Side-chain swaps in a minibinder against a Croceibacter sorting domain protein

The target was the secretion system C-terminal sorting domain-containing protein from Croceibacter, possibly just one domain of it.

Target sequence: MKKYLLILLVFAAFQISAQTTYTIQWNTSVGDNASLTVELGDTVEWDWNGGFHDVVSDAGSQQSFQSQQTSDSDFVFSVLFDELGTNDYRCTIHPSSMNGTITVVETLSTQDKFRLNLNSYPNPVQDELTITSLLKISKIEVFSMLGKKVLTTQAGSVNMTNIKMGGLQNGLYFVNVTSESGETSVLRVMKK

Starting binder, 64 residues: MMQQREAEGLELLWFEEDGKWYLFVIYSPDPEEENVEADFKEFDTEEELNEYIEEVIEERRRQQ

Folding the sequences together gives this model.
Amino acid sequence: MKKYLLILLVFAAFQISAQTTYTIQWNTSVGDNASLTVELGDTVEWDWNGGFHDVVSDAGSQQSFQSQQTSDSDFVFSVLFDELGTNDYRCTIHPSSMNGTITVVETLSTQDKFRLNLNSYPNPVQDELTITSLLKISKIEVFSMLGKKVLTTQAGSVNMTNIKMGGLQNGLYFVNVTSESGETSVLRVMKK
Amino acid sequence: MMQQREAEGLELLWFEEDGKWYLFVIYSPDPEEENVEADFKEFDTEEELNEYIEEVIEERRRQQ
Repeated sequence: MKKYLLILLVFAAFQISAQTTYTIQWNTSVGDNASLTVELGDTVEWDWNGGFHDVVSDAGSQQSFQSQQTSDSDFVFSVLFDELGTNDYRCTIHPSSMNGTITVVETLSTQDKFRLNLNSYPNPVQDELTITSLLKISKIEVFSMLGKKVLTTQAGSVNMTNIKMGGLQNGLYFVNVTSESGETSVLRVMKK
Repeated sequence: MMQQREAEGLELLWFEEDGKWYLFVIYSPDPEEENVEADFKEFDTEEELNEYIEEVIEERRRQQ
């Protein structure tokens, strides 16, 4: 009994692959948030949150995938990526506003996972900036190009947060995002 | 006031506010690029900031 349990745990350890599931909020405001860099064996989920859409790989993509067309706001489409390379894709109903690329690589450091899968929208922003992250966010700092920290927000261990930008002057801002584990990454955001 | 320097293909932007020194190290200085490959650092003194800038430039030079 104990011997077989030990053998099973050893085999399970060799068979366990780290798998991360990424979520894309799939709507006409997605912008650059539709693009991710993931490791071999990761899953990407597209989560509908309004509107009539699909998810369809382009002809040059490494993997072929196609969702149903639906307006069901509870619908989730999932793809496991098990081939290295790039996967361009789009919504066939809104192809100019809803498109992206899933890039599959063999390995990523934690810092690269954070940087490559940190996104914000809309850009340009008028009132509210949404930041999405694979890693839990701890802090967000906004800097003007005049050399001033104009906002600091402590986030409560979340993968998605909103920043109120409506009171800021128009112009370019750097947004520094810090994860709970201490990774940092910078976004450039235009305020209009 | 934001200070600027270019070296070894990097753009370095820094400023002081309320006794703290802030630095952005931009590895791809394309002003139209939204997702910037950059590092952000804070320092308690200008001396620490200047030492870090020189370290980053030297590290970049060694990789060429």

Every structure and binding outcome here came from computational prediction and should be read as an informed guess, since nothing was measured.

F15Y was evaluated on the starting binder, the initial running best. Phe15, on the binder's second strand, packed against target Phe143 and Gly147. The mutant was predicted to bind far more weakly, and the model could not place it reliably. Tyrosine adds only a hydroxyl, which suggested that this spot had little tolerance for extra length or polarity.

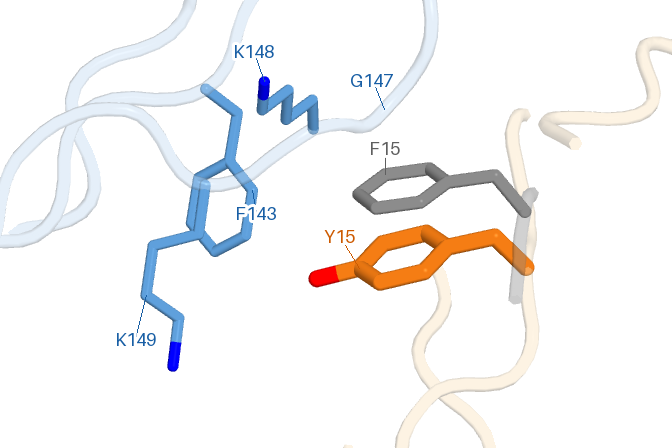
F15Y beside target Phe143, Gly147, Lys148 and Lys149, with the old side chain gray, the new one orange and target residues blue. Only one of the repeated predictions is pictured each time, with dashes for its possible hydrogen bonds; the description keeps to bonds found in a majority of the models.

F15K replaced the same ring over target Phe143 and Gly147. Engineered into the running best, it greatly loosened predicted binding and left no dependable pose. A charged amine probably suited the nonpolar patch poorly, especially with target Lys148 and Lys149 nearby.

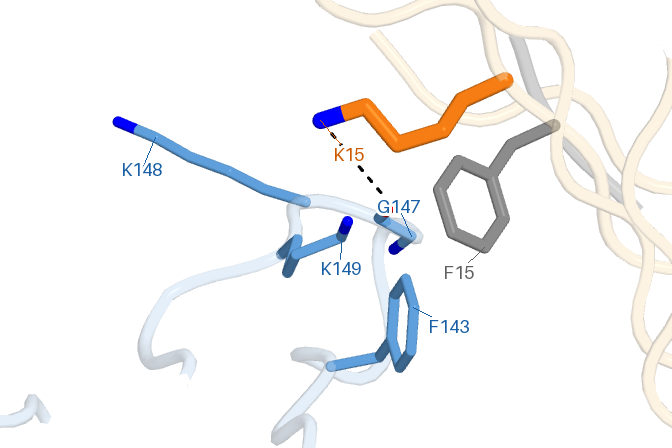
F15K with target Phe143, Gly147, Lys148 and Lys149.

I26Y changed a residue on the binder's third strand that rested against target Phe174. The predicted binding outlook was negative. The mutant's placement was uncertain, but the larger, more polar tyrosine may have fitted badly where isoleucine had sat.

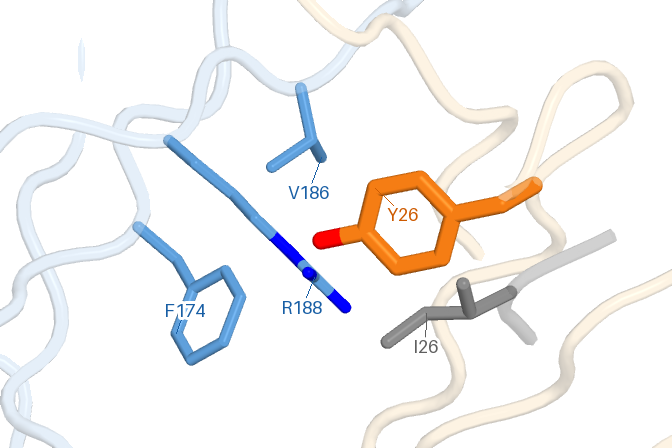
I26Y with target Phe174, Val186 and Arg188.

F15L+E34K+F40W was evaluated next. Binder Phe15 touched target Phe143 and Gly147, and Phe40, on the fourth strand, touched target Phe143 and Asn176. Loop residue Glu34 lay near the like-charged target Asp32, packed and hydrogen-bonded with Asn123, and paired its backbone with that of Arg188. The mutant was predicted to bind far more weakly than the running best. No trustworthy complex emerged, and the loss could not be assigned to any one swap.

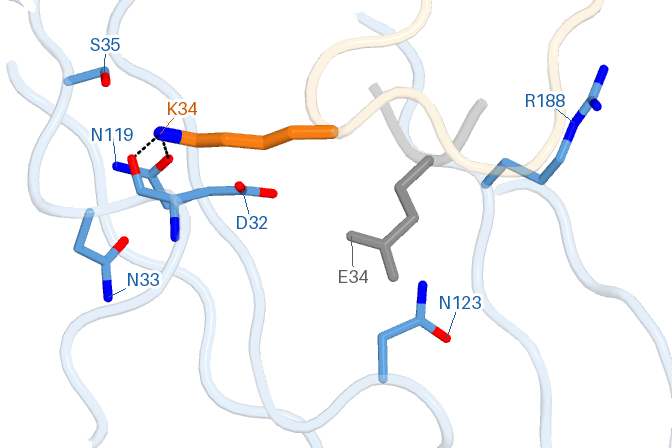
E34K with target Asp32, Asn33, Ser35, Asn119, Asn123 and Arg188.

A38M lengthened a small residue on the binder's fourth strand that touched target Val186. The swap preserved predicted binding and was not carried forward. Met38 reached target Phe174 as well as Val186. Its flexible chain apparently found room, but the added contact brought no clear benefit.

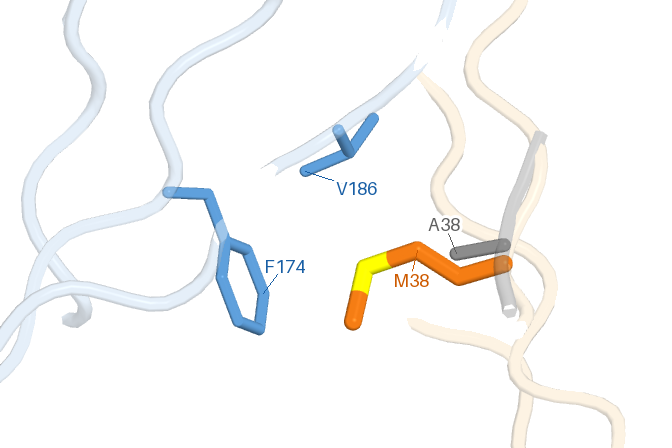
A38M with target Phe174 and Val186.

E17D shortened an acidic residue on the binder's second strand, which packed against target Lys148 and hydrogen-bonded to the Lys149 backbone. The predicted outlook for binding was positive, and this mutant became the running best. Asp17 kept both interactions, while binder Val36 gained packing against target Val186. A shorter side chain may have cost less to hold in place, though the local contacts did not explain the gain.

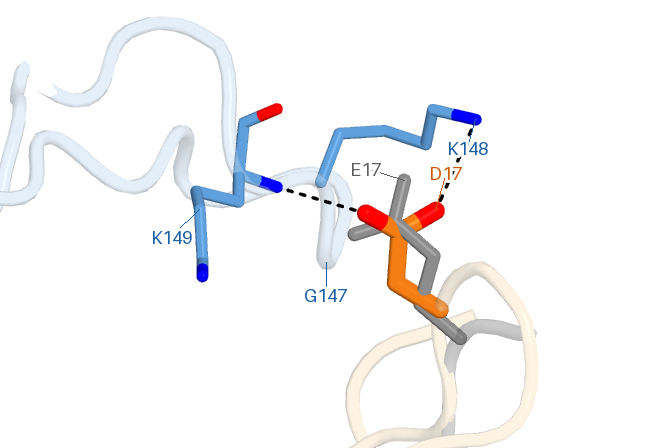
E17D with target Gly147, Lys148 and Lys149.

F24S+E32G+N35H was evaluated on that new background. Phe24, on the binder's third strand, packed against target Phe143, Phe174 and Val186. In the binder's loop, Glu32 grazed target Arg188, while Asn35 lay against Leu187 and hydrogen-bonded to the backbones of Arg115 and Leu118. Predicted binding was far weaker, with no settled pose. Stripping a ring from the hydrophobic patch was a plausible cause, but the loop swaps could also have contributed.

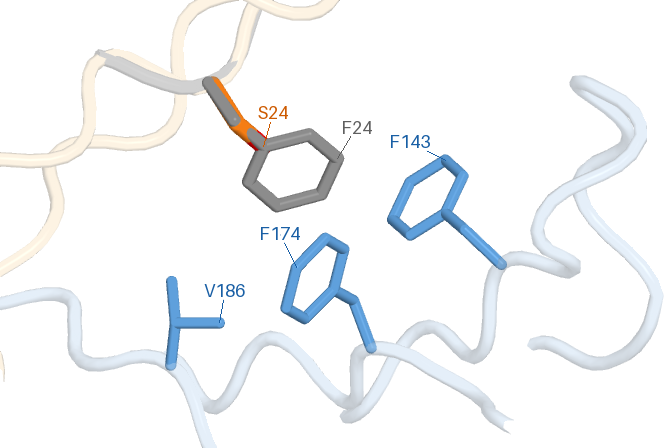
F24S, laid onto the earlier design's pose, with target Phe143, Phe174 and Val186.

F15H+E33D+E37Y altered the binder's ring over target Phe143 and Gly147 along with two loop residues. Glu33 hydrogen-bonded through its backbone to target Arg188, and Glu37 only brushed target Arg115. Together the swaps sharply loosened predicted binding, and the model found no convincing arrangement. Histidine's polarity fitted the trouble seen with tyrosine and lysine at position 15, although its effect was not isolated.

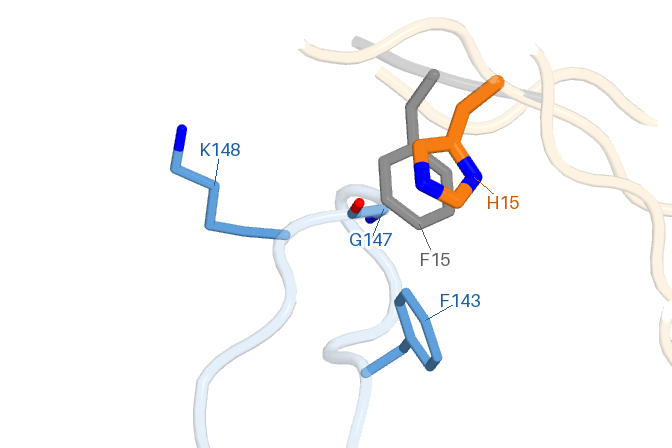
F15H with target Phe143, Gly147 and Lys148.

M2Y+F24M+E33A involved three separate parts of the binder. Met2, near the N terminus, touched target Met145 and Gly147, Phe24 sat on target Phe143, Phe174 and Val186, and the Glu33 backbone bonded to target Arg188. The predicted binding outlook was strongly negative. With no reliable pose, the contacts could not show which swap was responsible.

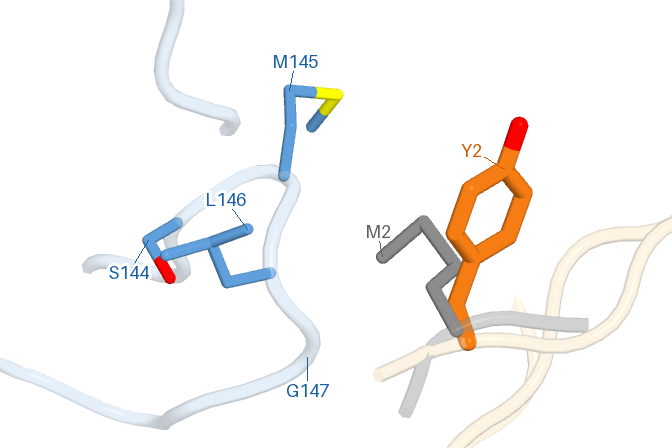
M2Y, laid onto the earlier design's pose, with target Ser144, Met145, Leu146 and Gly147.

F24M was then evaluated alone, replacing the binder ring that spanned target Phe143, Phe174 and Val186. This mutant was predicted to bind far more weakly than the running best. Met24 still touched Phe174 and Val186 but lost Phe143. Hydrophobicity alone seemed insufficient, and a broad, rigid ring was probably needed to bridge the target's phenylalanines. This swap could have accounted for the preceding mutant's loss by itself.

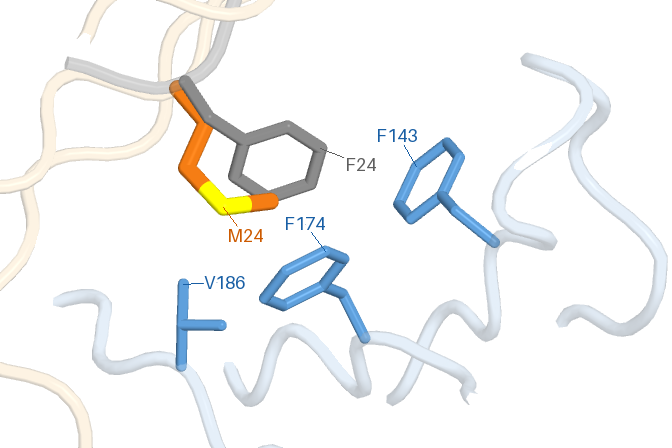
F24M with target Phe143, Phe174 and Val186.

E34P changed the binder loop residue that, in the running best, hydrogen-bonded to target Ser120, packed against Asn123 and paired backbones with Arg188. The swap left predicted binding about the same and was not kept. Pro34, which has no backbone NH to donate, made only glancing contact with Arg188, and binder Glu33 also lost its backbone bond to that residue. Stiffening the loop or removing the negative charge may have offset those losses.

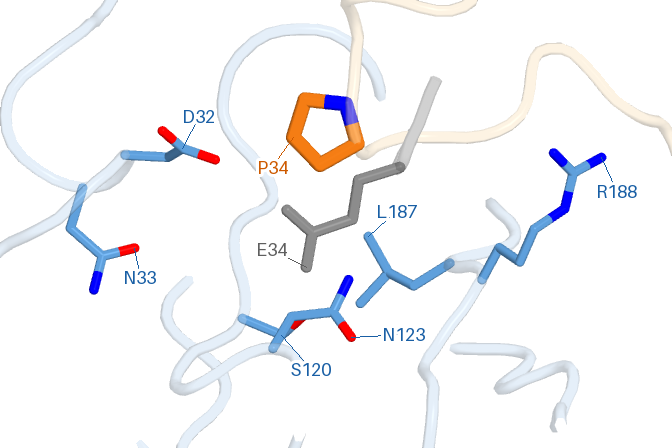
E34P with target Asp32, Asn33, Ser120, Asn123, Leu187 and Arg188.

E34Q put a neutral amide in place of the same binder glutamate, next to target Ser120, Asn123 and Arg188. The binding outlook was predicted to be positive, and the swap joined E17D in the running best. Gln34 no longer packed against Asn123, but it kept the Arg188 backbone pairing and hydrogen-bonded to both the side chain and backbone of Ser120. Unlike a carboxylate, an amide can donate as well as accept hydrogen bonds, which probably helped here.

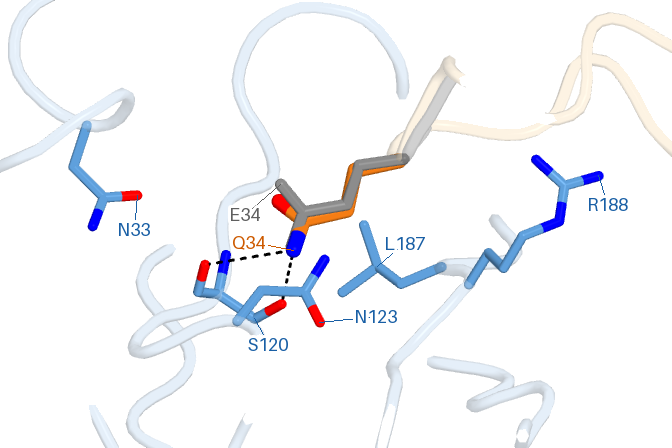
E34Q with target Asn33, Ser120, Asn123, Leu187 and Arg188.

F15L+E37D+E51A was evaluated next. Binder Phe15 lay on target Phe143 and Gly147, Glu37 skimmed target Arg115, and Glu51, in the binder's helix, had no lasting target contact. The mutant was predicted to bind more strongly and became the running best. Leu15 kept the old packing and added target Lys148, while Asp37 and Ala51 remained as peripheral as their predecessors. Binder Met1 gained a backbone bond with target Leu146, Met2 lost Gly147, and Asp17 lost its packing on Lys148 and its bond to Lys149. No single swap could be credited, but leucine was evidently acceptable on this background, consistent with a nonpolar preference at position 15.

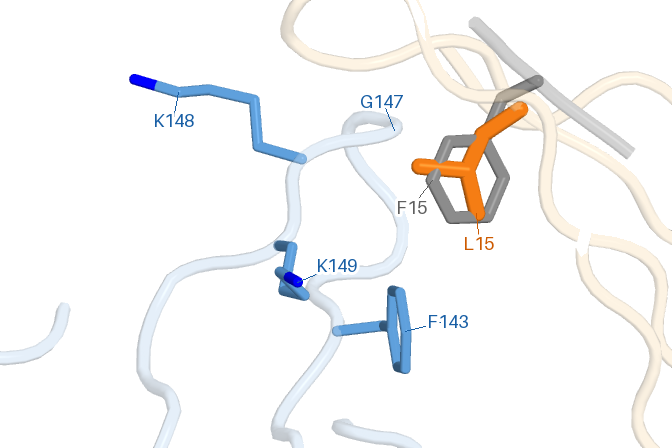
F15L with target Phe143, Gly147, Lys148 and Lys149.

D17S+V36P+Y52K changed a strand, a loop and the helix of the binder. Asp17 now only grazed target Lys148 and Lys149, Val36 packed against target Val186 and Arg188 and paired backbones with Val186, and Tyr52 made no consistent contact. The combination preserved predicted binding and was set aside. Ser17 hydrogen-bonded to the target's Lys149 backbone, Pro36 retained only the Arg188 packing, and Lys52 stayed off the interface. Elsewhere, binder Glu11 formed a salt bridge with target Arg188 and Asp37 packed against Arg115. These gains may have balanced the loss at Val186.

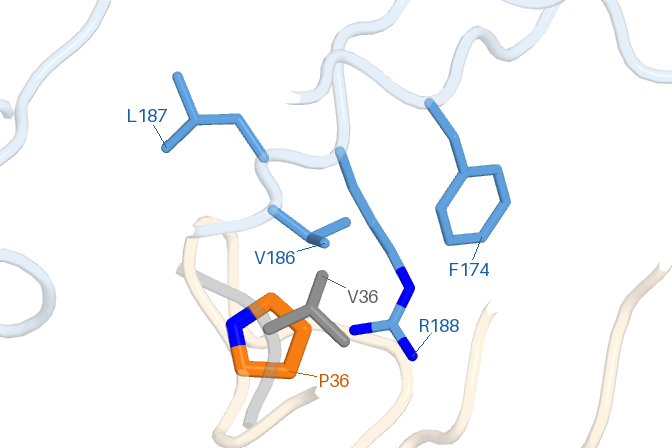
V36P with target Phe174, Val186, Leu187 and Arg188.

P31Q+Q34V+V36L lay wholly within the binder's loop. Pro31 brushed target Arg188, Gln34 bonded to Ser120 and the Arg188 backbone, and Val36 touched Val186 and Arg188. The predicted binding outlook was neutral, so the running best stood. Gln31 gained a backbone bond to Arg188, while binder Asp30 lost one. Val34 exchanged the Ser120 bonds for packing on target Asn123 and Leu187, and Leu36 additionally reached Phe174. Both kept their backbone pairing, so added nonpolar contact may have made up for the missing side-chain hydrogen bonds.

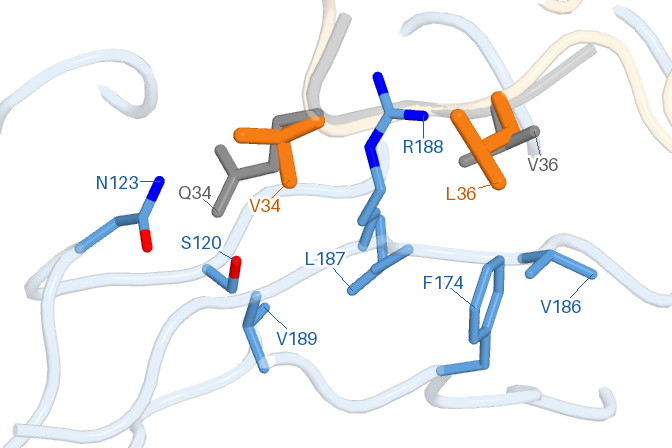
Q34V+V36L with target Ser120, Asn123, Phe174, Val186, Leu187, Arg188 and Val189.

A38V was evaluated at the binder alanine that faced target Val186. This mutant was predicted to bind far more weakly than the running best. Val38 still touched Val186, so the contacts alone gave no explanation. Since the longer methionine had been tolerated on an earlier background, branching close to the backbone was a likelier problem than overall size.

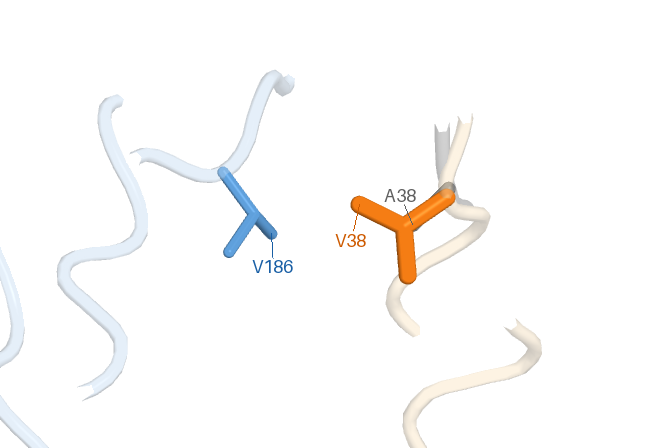
A38V with target Val186.

F40N replaced the binder's fourth-strand ring, which packed against target Phe143 and Asn176. Built into the running best, it loosened predicted binding and was not kept. Asn40 still touched Asn176 and gained a hydrogen bond to it, but lost Phe143. The polar bond apparently did not repay the lost aromatic packing.

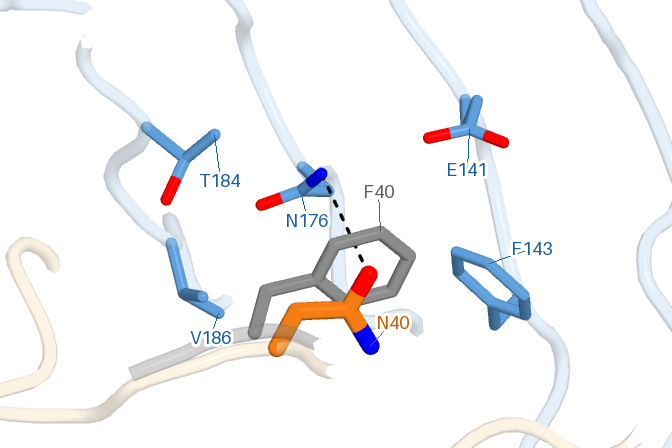
F40N with target Glu141, Phe143, Asn176, Thr184 and Val186.

The best design overall carried F15L+E17D+E34Q+E37D+E51A. It was predicted to bind far better than the starting binder, with a confidently modelled interface.

Final binder: MMQQREAEGLELLWLEDDGKWYLFVIYSPDPEEQNVDADFKEFDTEEELNAYIEEVIEERRRQQ

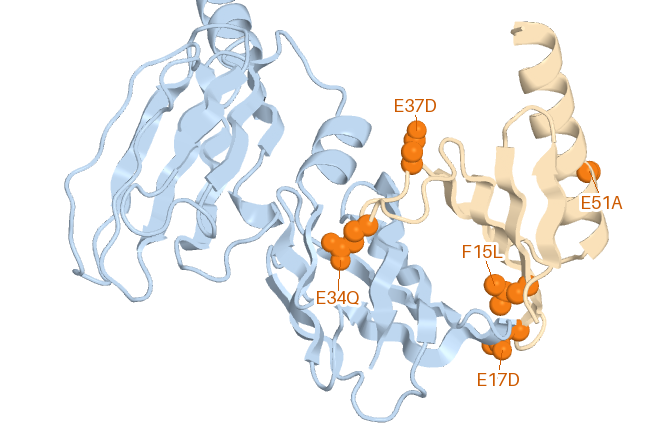
The whole final complex, with the target pale blue, the binder pale orange and the side chains that differ from the start as orange spheres.

The predictions favored a binder that covered the target's hydrophobic strand face at Phe143, Phe174 and Val186. Binder Phe24 spanned that patch and Phe40 added packing on Phe143, and both did best as aromatic rings. Leu13 and Tyr22 flanked them, although neither was varied. Position 15 favored a nonpolar side chain, either leucine or phenylalanine, and position 26 favored isoleucine over tyrosine. Position 38 accepted the unbranched alanine or methionine.

The predictions also favored a binder loop running along target Val186 to Arg188, with backbone pairing from positions 34 and 36 and with Asn35 bonding to the target backbone at Arg115 and Leu118. This loop tolerated several swaps, and its clearest gain came from neutral glutamine at 34, facing target Ser120. Aspartate was preferred to glutamate at binder position 17, though its contacts had faded in the final design. The predictions argued against polar or charged groups at 15, branching near the backbone at 38, and any swap at 24 or 40 that gave up contact with target Phe143.